Designing a nanobody against RNA-binding protein 25

The target was RNA-binding protein 25: MGHHHHHHMKRKHIKSLIEKIPTAKPELFAYPLDWSIVDSILMERRIRPWINKKIIEYIGEEEATLVDFVCSKVMAHSSPQSILDDVAMVLDEEAEVFIVKMWRLLIYETEAKKIGLVK

The starting nanobody, numbered sequentially along its chain, was: QVQLVESGGGLVQVGGSLRLSCVVSGSDFEDSGIGWYRQAPGKRREMVADIFSVVSIDYAGSVKGRFTISRDNAKKTSYLQMNNVKPEDTGVYYCRLFYRGSYWGQGTQVTVSS

Predicted complex (target, then binder):
Amino acid sequence: MGHHHHHHMKRKHIKSLIEKIPTAKPELFAYPLDWSIVDSILMERRIRPWINKKIIEYIGEEEATLVDFVCSKVMAHSSPQSILDDVAMVLDEEAEVFIVKMWRLLIYETEAKKIGLVK
Amino acid sequence: QVQLVESGGGLVQVGGSLRLSCVVSGSDFEDSGIGWYRQAPGKRREMVADIFSVVSIDYAGSVKGRFTISRDNAKKTSYLQMNNVKPEDTGVYYCRLFYRGSYWGQGTQVTVSS
Repeated sequence: MGHHHHHHMKRKHIKSLIEKIPTAKPELFAYPLDWSIVDSILMERRIRPWINKKIIEYIGEEEATLVDFVCSKVMAHSSPQSILDDVAMVLDEEAEVFIVKMWRLLIYETEAKKIGLVK
Repeated sequence: QVQLVESGGGLVQVGGSLRLSCVVSGSDFEDSGIGWYRQAPGKRREMVADIFSVVSIDYAGSVKGRFTISRDNAKKTSYLQMNNVKPEDTGVYYCRLFYRGSYWGQGTQVTVSS
């Protein structure tokens, strides 16, 4: 009973958070990301594995140099448009979708951590 | 120490449904992305679906709208709901945990018959 109610409350908080994340690129890229939460642990546990998987999907093979590059740009607090422009030189038309999805993930993970939904 | 065990495979008729499960033991399930892949005989292993967070769920085009990936962090389990299956869905289905590289299960066979 209590365990069931706890899961229900978490789902409502998650739904509320998702609904607040912008879907349009201009608003998404202007979102005030809390960079203080974007640390090496978040990157290694959550973000880098996703980046690696997406790059394999787009290029068809492992490309650690590109993965490292993208991760380093995020850790340097680079703007999403700046990262998009750099990545476009390799990913062409997929670059925009890649960075938009990466930014949605970054916003979700940082906001969820701030309110205790994730560790 | 991380182990993944798939189950729920078997024989299913064209148009039918089947639900696969992947139980993960060893820590860090909640912090890791998890995915389902499949391999037909003579073909390369291909991604079917993965989930990294509620805002990061991807499907292969060939299964979109028919398959649904989900996870239950309390049970350390991922599910792949397969609806309206087709002959081309036949293969061995593997779950994958995205943790410091990748961990794979042993696979579960799905066979779609007419």

No experimental measurements were used; all structures and binding effects are computational predictions.

The first step was D31I+F52T+S56Q. Following these replacements, the binder was predicted to bind far less tightly than the starting design, which remained the parent sequence, the best design so far. Originally, binder D31 in CDR1 formed a salt bridge with target R45. In CDR2, F52 lay against target P49, W50 and K53, and S56 hydrogen-bonded to target W50. The variant could not be placed reliably, so no single replacement could be blamed.

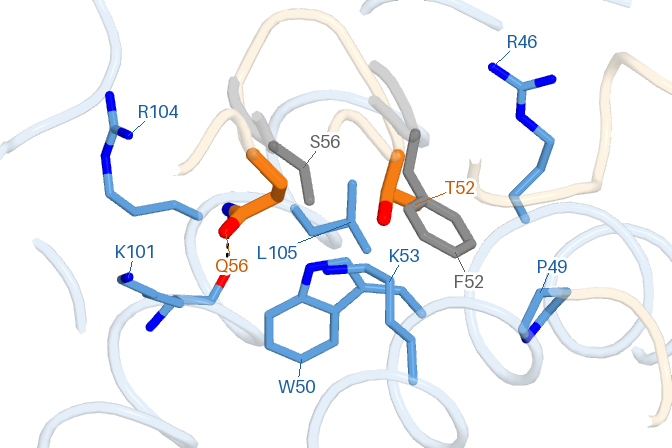
F52T and S56Q are shown near target P49, W50 and K53, with old side chains gray, new ones orange and target residues blue. These views use one predicted model apiece and draw its polar contacts as dashes; some don't hold up in repeat predictions, and the text doesn't count them.

The next step, E30D+D31E+V55W, was computed to be far worse than the parent sequence and was dropped. Binder E30 and D31 had made backbone hydrogen bonds to target R46, while V55 had rested on target I18, L105 and Y108. No dependable complex emerged. Because both negative charges were retained, side-chain length or the bulk of tryptophan seemed the likelier cause.

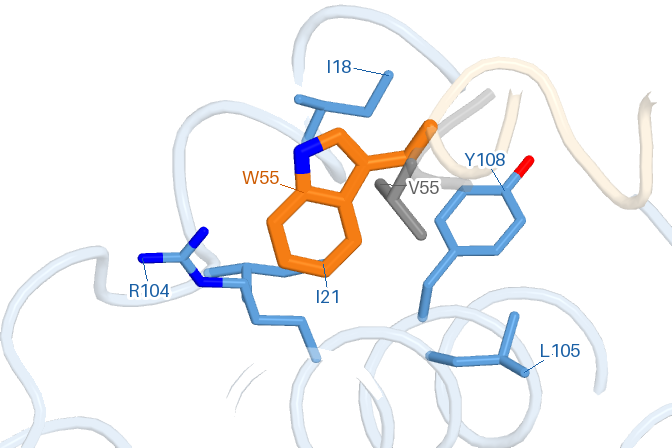
V55W is shown with target I18, L105 and Y108.

In comparison to the parent sequence, the binder carrying D58E+R100P showed a large gain in predicted affinity and became the new parent. The longer E58 kept the salt bridges to target K53, K54 and K101 and added packing against K54. Binder position 100 in CDR3 made no lasting contact before or after, but its neighbor Y99 now met target E44 and R45. Proline may have shaped the loop, although the two contributions could not be separated.

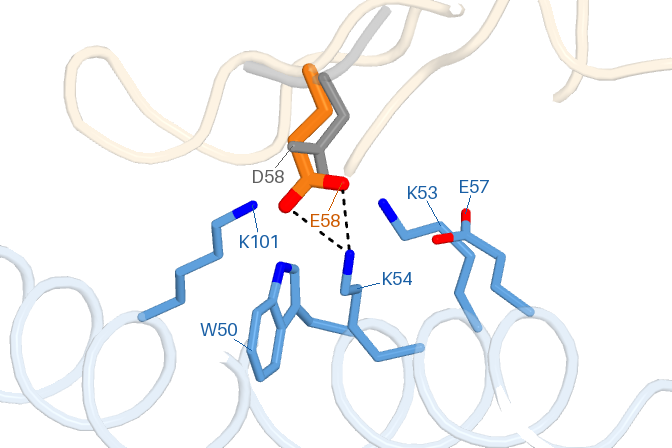
D58E is shown with target K53, K54 and K101.

S53I was predicted to make a far worse binder and was discarded. The CDR2 serine had sat against target Y108, and the variant had no trustworthy placement. A larger, branched, nonpolar side chain perhaps did not fit there.

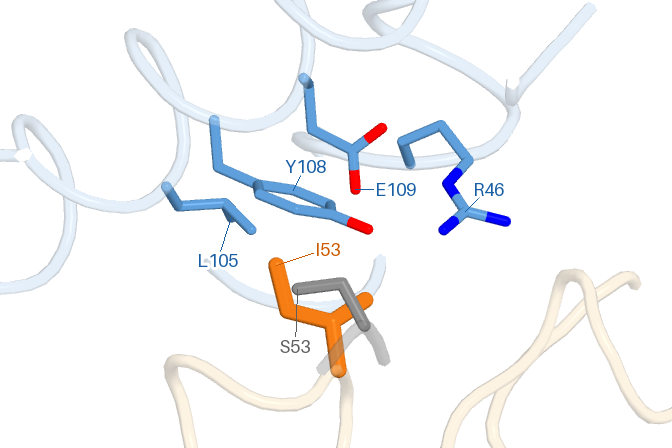
S53I is shown with target Y108 and E109.

Given D31G, binding was expected to be greatly diminished, so the parent sequence stayed. Binder D31 had packed and paired its charge with target R45 and made a backbone hydrogen bond to R46, whereas glycine only grazed both arginines. Removing the side chain probably cost an anchor and may also have loosened CDR1.

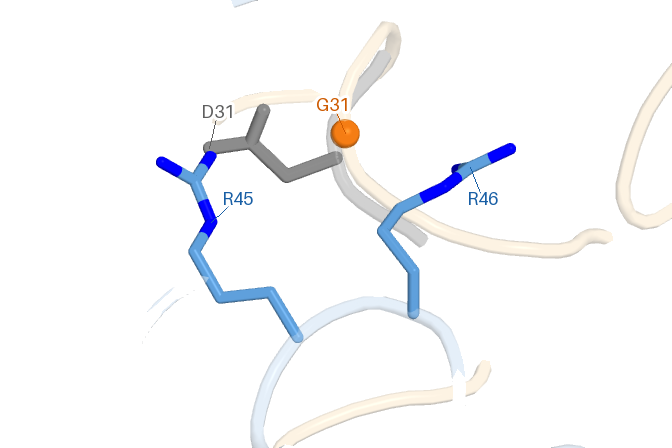
D31G is shown with target R45 and R46.

The computed effect of E58D+F98Y+Y99P on binding was negative, and the set was not kept. Binder D58 retained its salt bridges but lost packing against target K54. Y98 only brushed target K53, where phenylalanine had packed, and P99 met target P49 instead of E44 and R45. Binder E30 and D31 also lost contacts with the target arginines, so the disturbance reached an unedited loop.

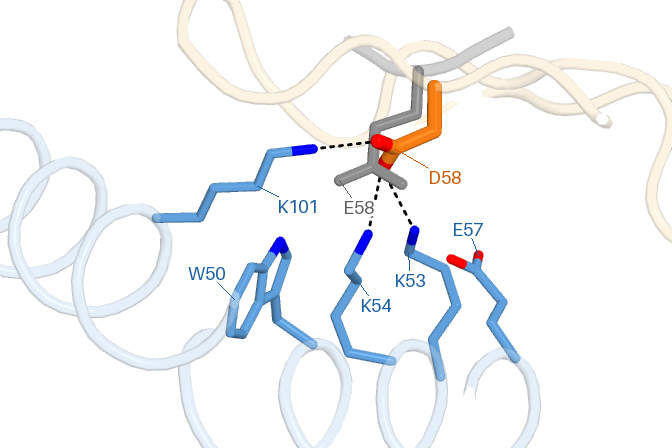
E58D is shown with target K53, K54 and K101.

Following D31M+E58D, the binder was predicted to hold the target far less tightly, and it was set aside. No reliable arrangement was found. Methionine could not reproduce the salt bridge to target R45, and the shorter acid may have reached target K54 less well.

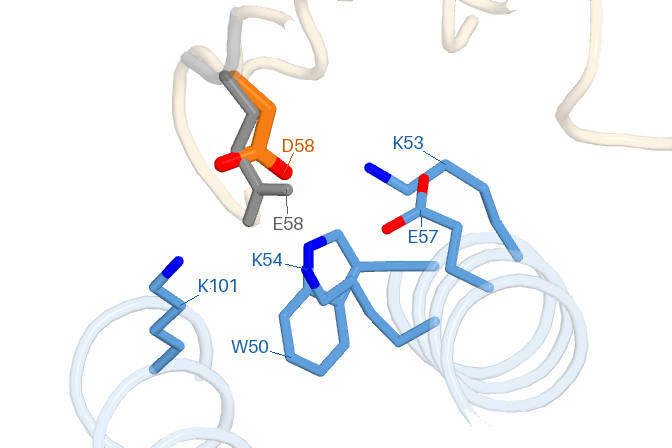
E58D is shown near target K53 and K54, with the variant laid onto the parent's pose.

Against the parent sequence, Y99G came out worse in the prediction and was rejected. The binder's tyrosine had leaned on target E44 and R45, while glycine scarcely reached target P49. Binder F52 also shifted its packing from target P49 and K53 to R46 and L105. A contact from position 99 apparently helped seat the wider interface.

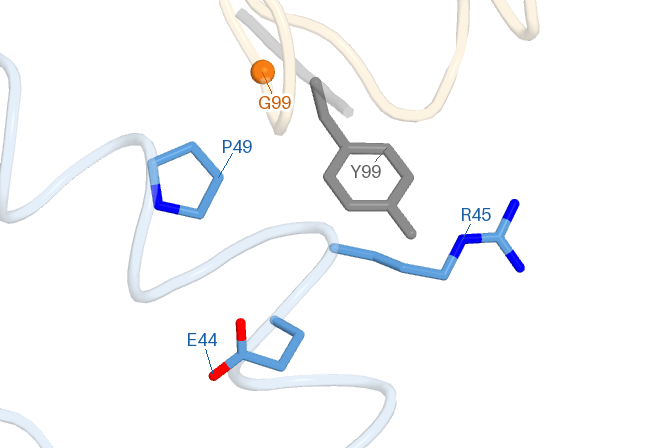
Y99G is shown with target E44, R45 and P49.

Compared with the parent sequence, the binder carrying F98E showed a large loss of predicted affinity and went no further. Ring packing against target K53 gave way to a salt bridge, and binder F52 lost its contact with target P49. That lysine already had acidic partners in binder D50 and E58, so another carboxylate may not have repaid the cost of shedding its water.

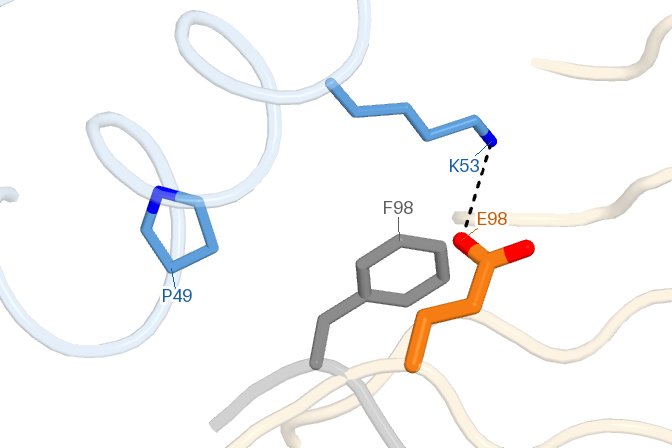
F98E is shown with target P49 and K53.

E58D+Y99D+P100R was modelled as a far worse binder, leaving the parent sequence unchanged. This step undid both accepted replacements while adding an acid to CDR3. Binder D58 lost packing against target K54, D99 only skimmed target P49, and R100 found no stable partner. The reversals obscured what D99 itself contributed.

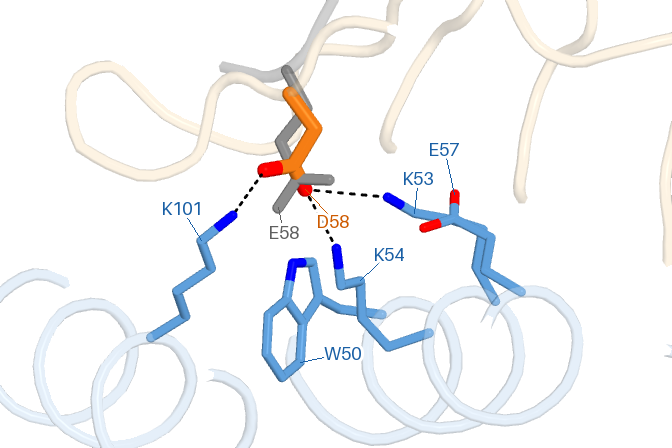
E58D is shown with target K53, K54 and E57.

Given Y99R, diminished binding was expected, and tyrosine was retained. The binder's arginine lost the packing against target E44 and R45 and made no persistent contact. Although it could in principle have paired with target E44, repulsion from R45 may have kept it away.

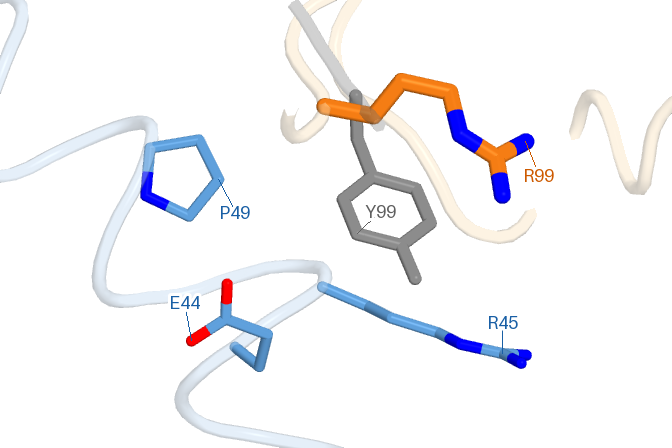
Y99R is shown with target E44, R45 and P49.

The predicted effect of S56T was strongly negative, so it was not adopted. The binder's serine had hydrogen-bonded to target W50, whereas threonine pressed against target W50 and L105. Threonine adds only a methyl group, which suggested that there was little spare room at this spot.

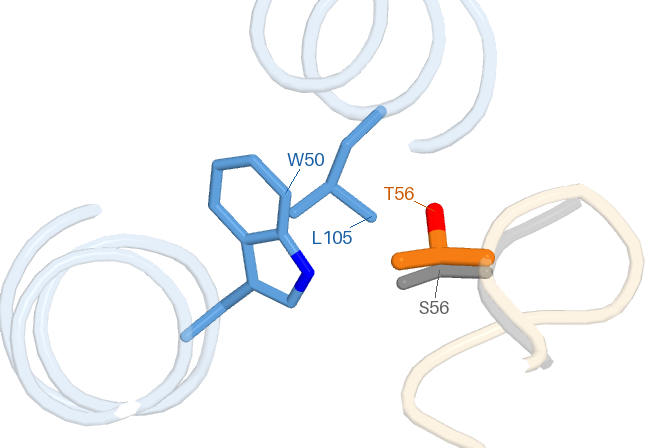
S56T is shown with target W50 and L105.

Following F52L+S56A+E58I, far weaker binding was predicted, and the parent sequence stood. The set removed the ring that lay on target P49, W50 and K53, the hydroxyl that bonded to W50, and the charge that paired with the target lysines. Without a credible complex, the loss could not be apportioned among them.

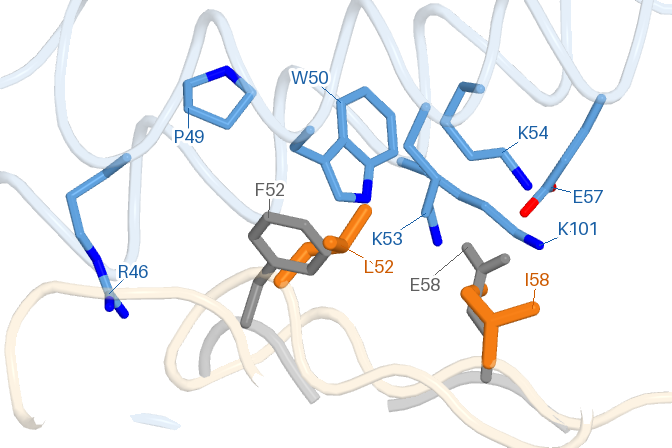
F52L and E58I are shown near target W50, K53 and K54, with the variant laid onto the parent's pose.

Relative to the parent sequence, S53F+V55W was computed to be far worse and was abandoned. Binder S53 and V55 had both touched target Y108, with V55 also reaching I18. The variant's placement was uncertain, but crowding by large rings would fit the earlier losses when either position was enlarged.

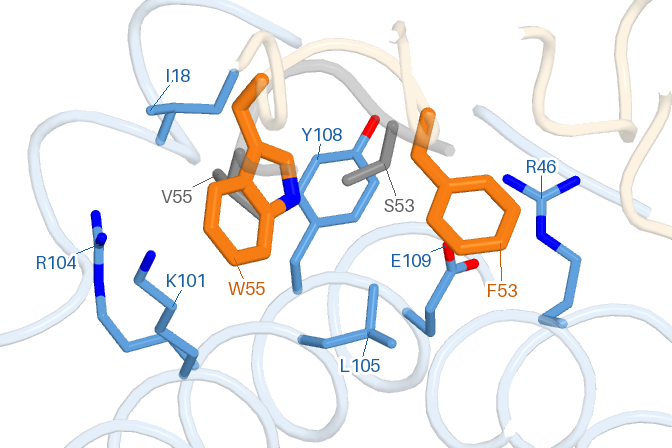
S53F and V55W are shown with target I18, L105 and Y108.

In comparison to the parent sequence, the binder carrying S32Y showed a large loss of predicted affinity and was not taken forward. The CDR1 serine had only a faint contact with target R46, and tyrosine found no lasting partner. The damage appeared in its neighbors: binder E30 lost its backbone hydrogen bond to target R46, and binder D31 lost its packing and salt bridge with target R45. The bulky ring probably displaced the loop.

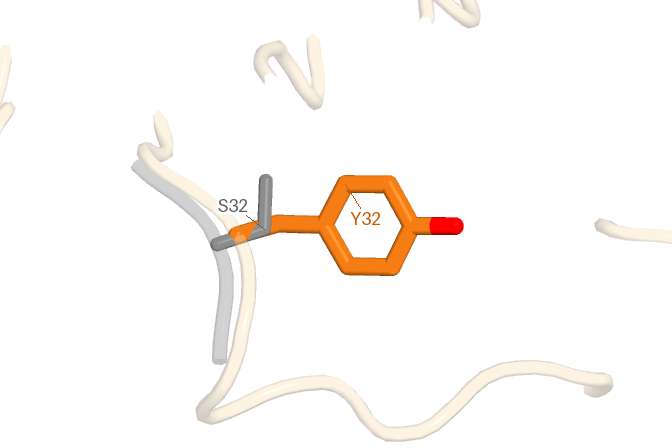
S32Y is shown with the parent binder laid onto the variant's pose and no target residue near enough to be drawn.

S56A was predicted to make a better binder, which became the parent sequence. Alanine gave up the hydrogen bond to target W50 and touched W50 and L105 only lightly. Nearby, binder S53 traded packing against target Y108 for a hydrogen bond to E109, and binder V55 gained contact with target L105. With alanine favored over serine, and serine over threonine, small size seemed to matter more than the hydroxyl. The earlier combination containing S56A had concealed this benefit.

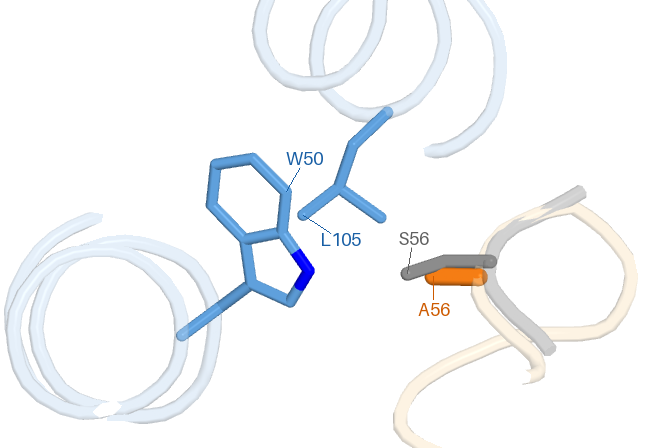
S56A is shown with target W50 and L105.

Given D31N+D50G+Y99D, improved binding was expected, and all three replacements entered the parent sequence. Binder N31 left target R45 to pack against target K119 and hydrogen-bond to its backbone. Binder D99 took over the salt bridge to R45, where tyrosine had only packed. Binder G50 gave up the packing and salt bridge with target K53. Meanwhile, binder S32 and the backbone of G33 gained hydrogen bonds to target R45, while binder E58 lost its pairing with target K101 and binder F98 moved off K53. The rebuilt network around R45 apparently outweighed these losses, although no single replacement could be credited.

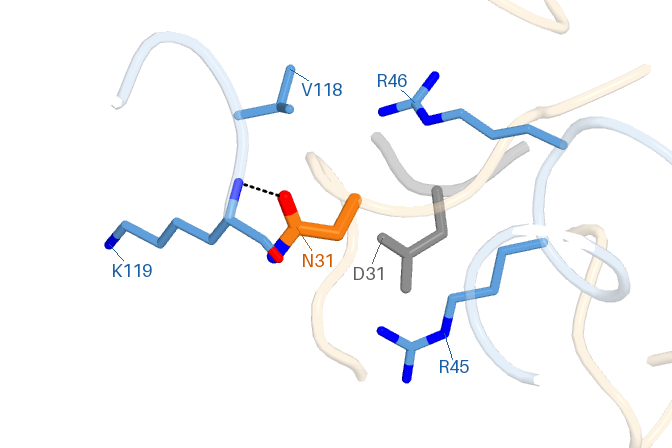
D31N is shown with target R45, R46 and K119.

The computed effect of S32V+F52L on binding was strongly negative, and the pair was dropped. Binder V32 still lay against target R45 but lacked the serine's hydrogen bond, and the backbone bond from binder G33 disappeared too. Binder L52 stayed on target P49 and W50 but lost the packing against K53 and the backbone hydrogen bond to R46. Either the missing hydroxyl or the missing ring could have been responsible, or both.

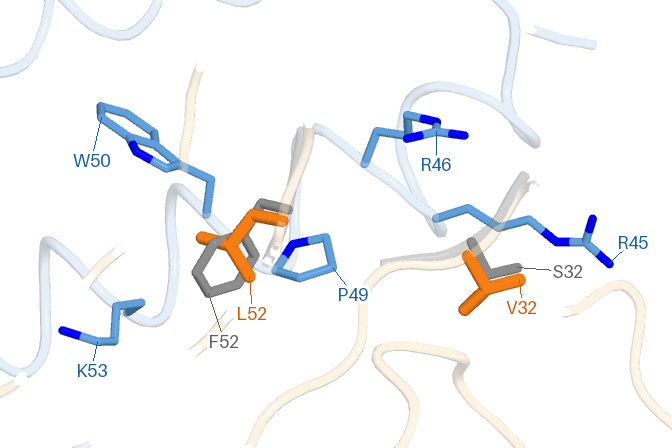
S32V and F52L are shown with target R45, P49, W50 and K53.

Following S32G+F98A, the binder was predicted to bind far less tightly, and the parent sequence was kept. Binder S32 had hydrogen-bonded to target R45, and binder F98 had rested on target R45 and P49. The variant docked differently, with G32 just reaching target F69 and A98 lying against target F69 and D86. Trimming both side chains probably left too little to hold the original arrangement around R45.

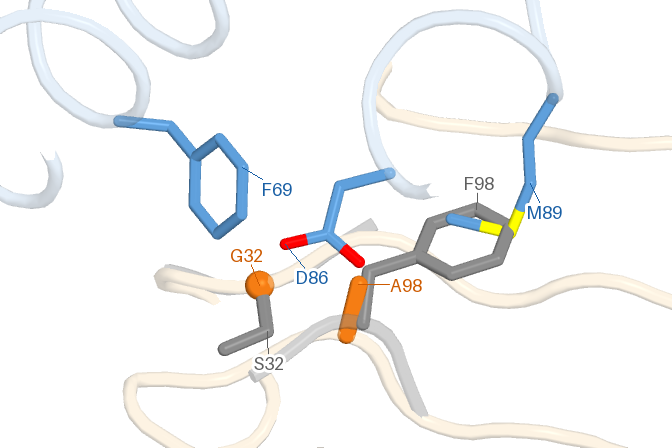
S32G and F98A are shown with target F69, D86 and M89, with the parent binder laid onto the variant's pose.

The best design overall carried D31N+D50G+S56A+D58E+Y99D+R100P. It was predicted to bind far better than the starting nanobody, and its interface was modelled with confidence. Its sequence was: QVQLVESGGGLVQVGGSLRLSCVVSGSDFENSGIGWYRQAPGKRREMVAGIFSVVAIEYAGSVKGRFTISRDNAKKTSYLQMNNVKPEDTGVYYCRLFDPGSYWGQGTQVTVSS

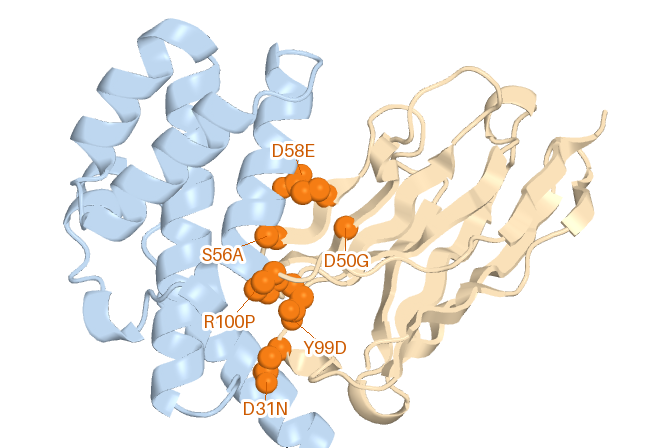
The final complex is shown with the target pale blue, the binder pale orange and the side chains that differ from the start as orange spheres.

The predictions favored a binder that engaged target R45 from two loops. In the best design, binder S32 and G33 supplied hydrogen bonds, F98 supplied ring packing and D99 supplied the opposite charge. Every accepted design had an acid paired with this arginine, from either position 31 or position 99. Around this center, binder E30 made a backbone bond to target R46, polar N31 reached target K119, and P100 rested on target E44. N31, G50 and D99 were supported only as a set.

In CDR2, the predictions favored an aromatic ring at binder position 52 against target P49, W50 and K53, and a long acid at position 58 beside target W50, K53 and K54, although glutamate was accepted only together with P100. Between them, compact side chains were preferred: serine at 53 near target E109, valine at 55 on the nonpolar patch of target I18, L105 and Y108, and alanine at 56 beside target L105.

The predictions disfavored bulk at binder positions 32 and 53, and probably at 55, as well as even one extra methyl group on serine at 56. They also disfavored glycine at 31 or 99, arginine at 99 and glutamate at 98. A new salt bridge could accompany a predicted loss and a lost hydrogen bond a predicted gain, so the fit of a side chain with its neighbors seemed to count as much as its own contacts.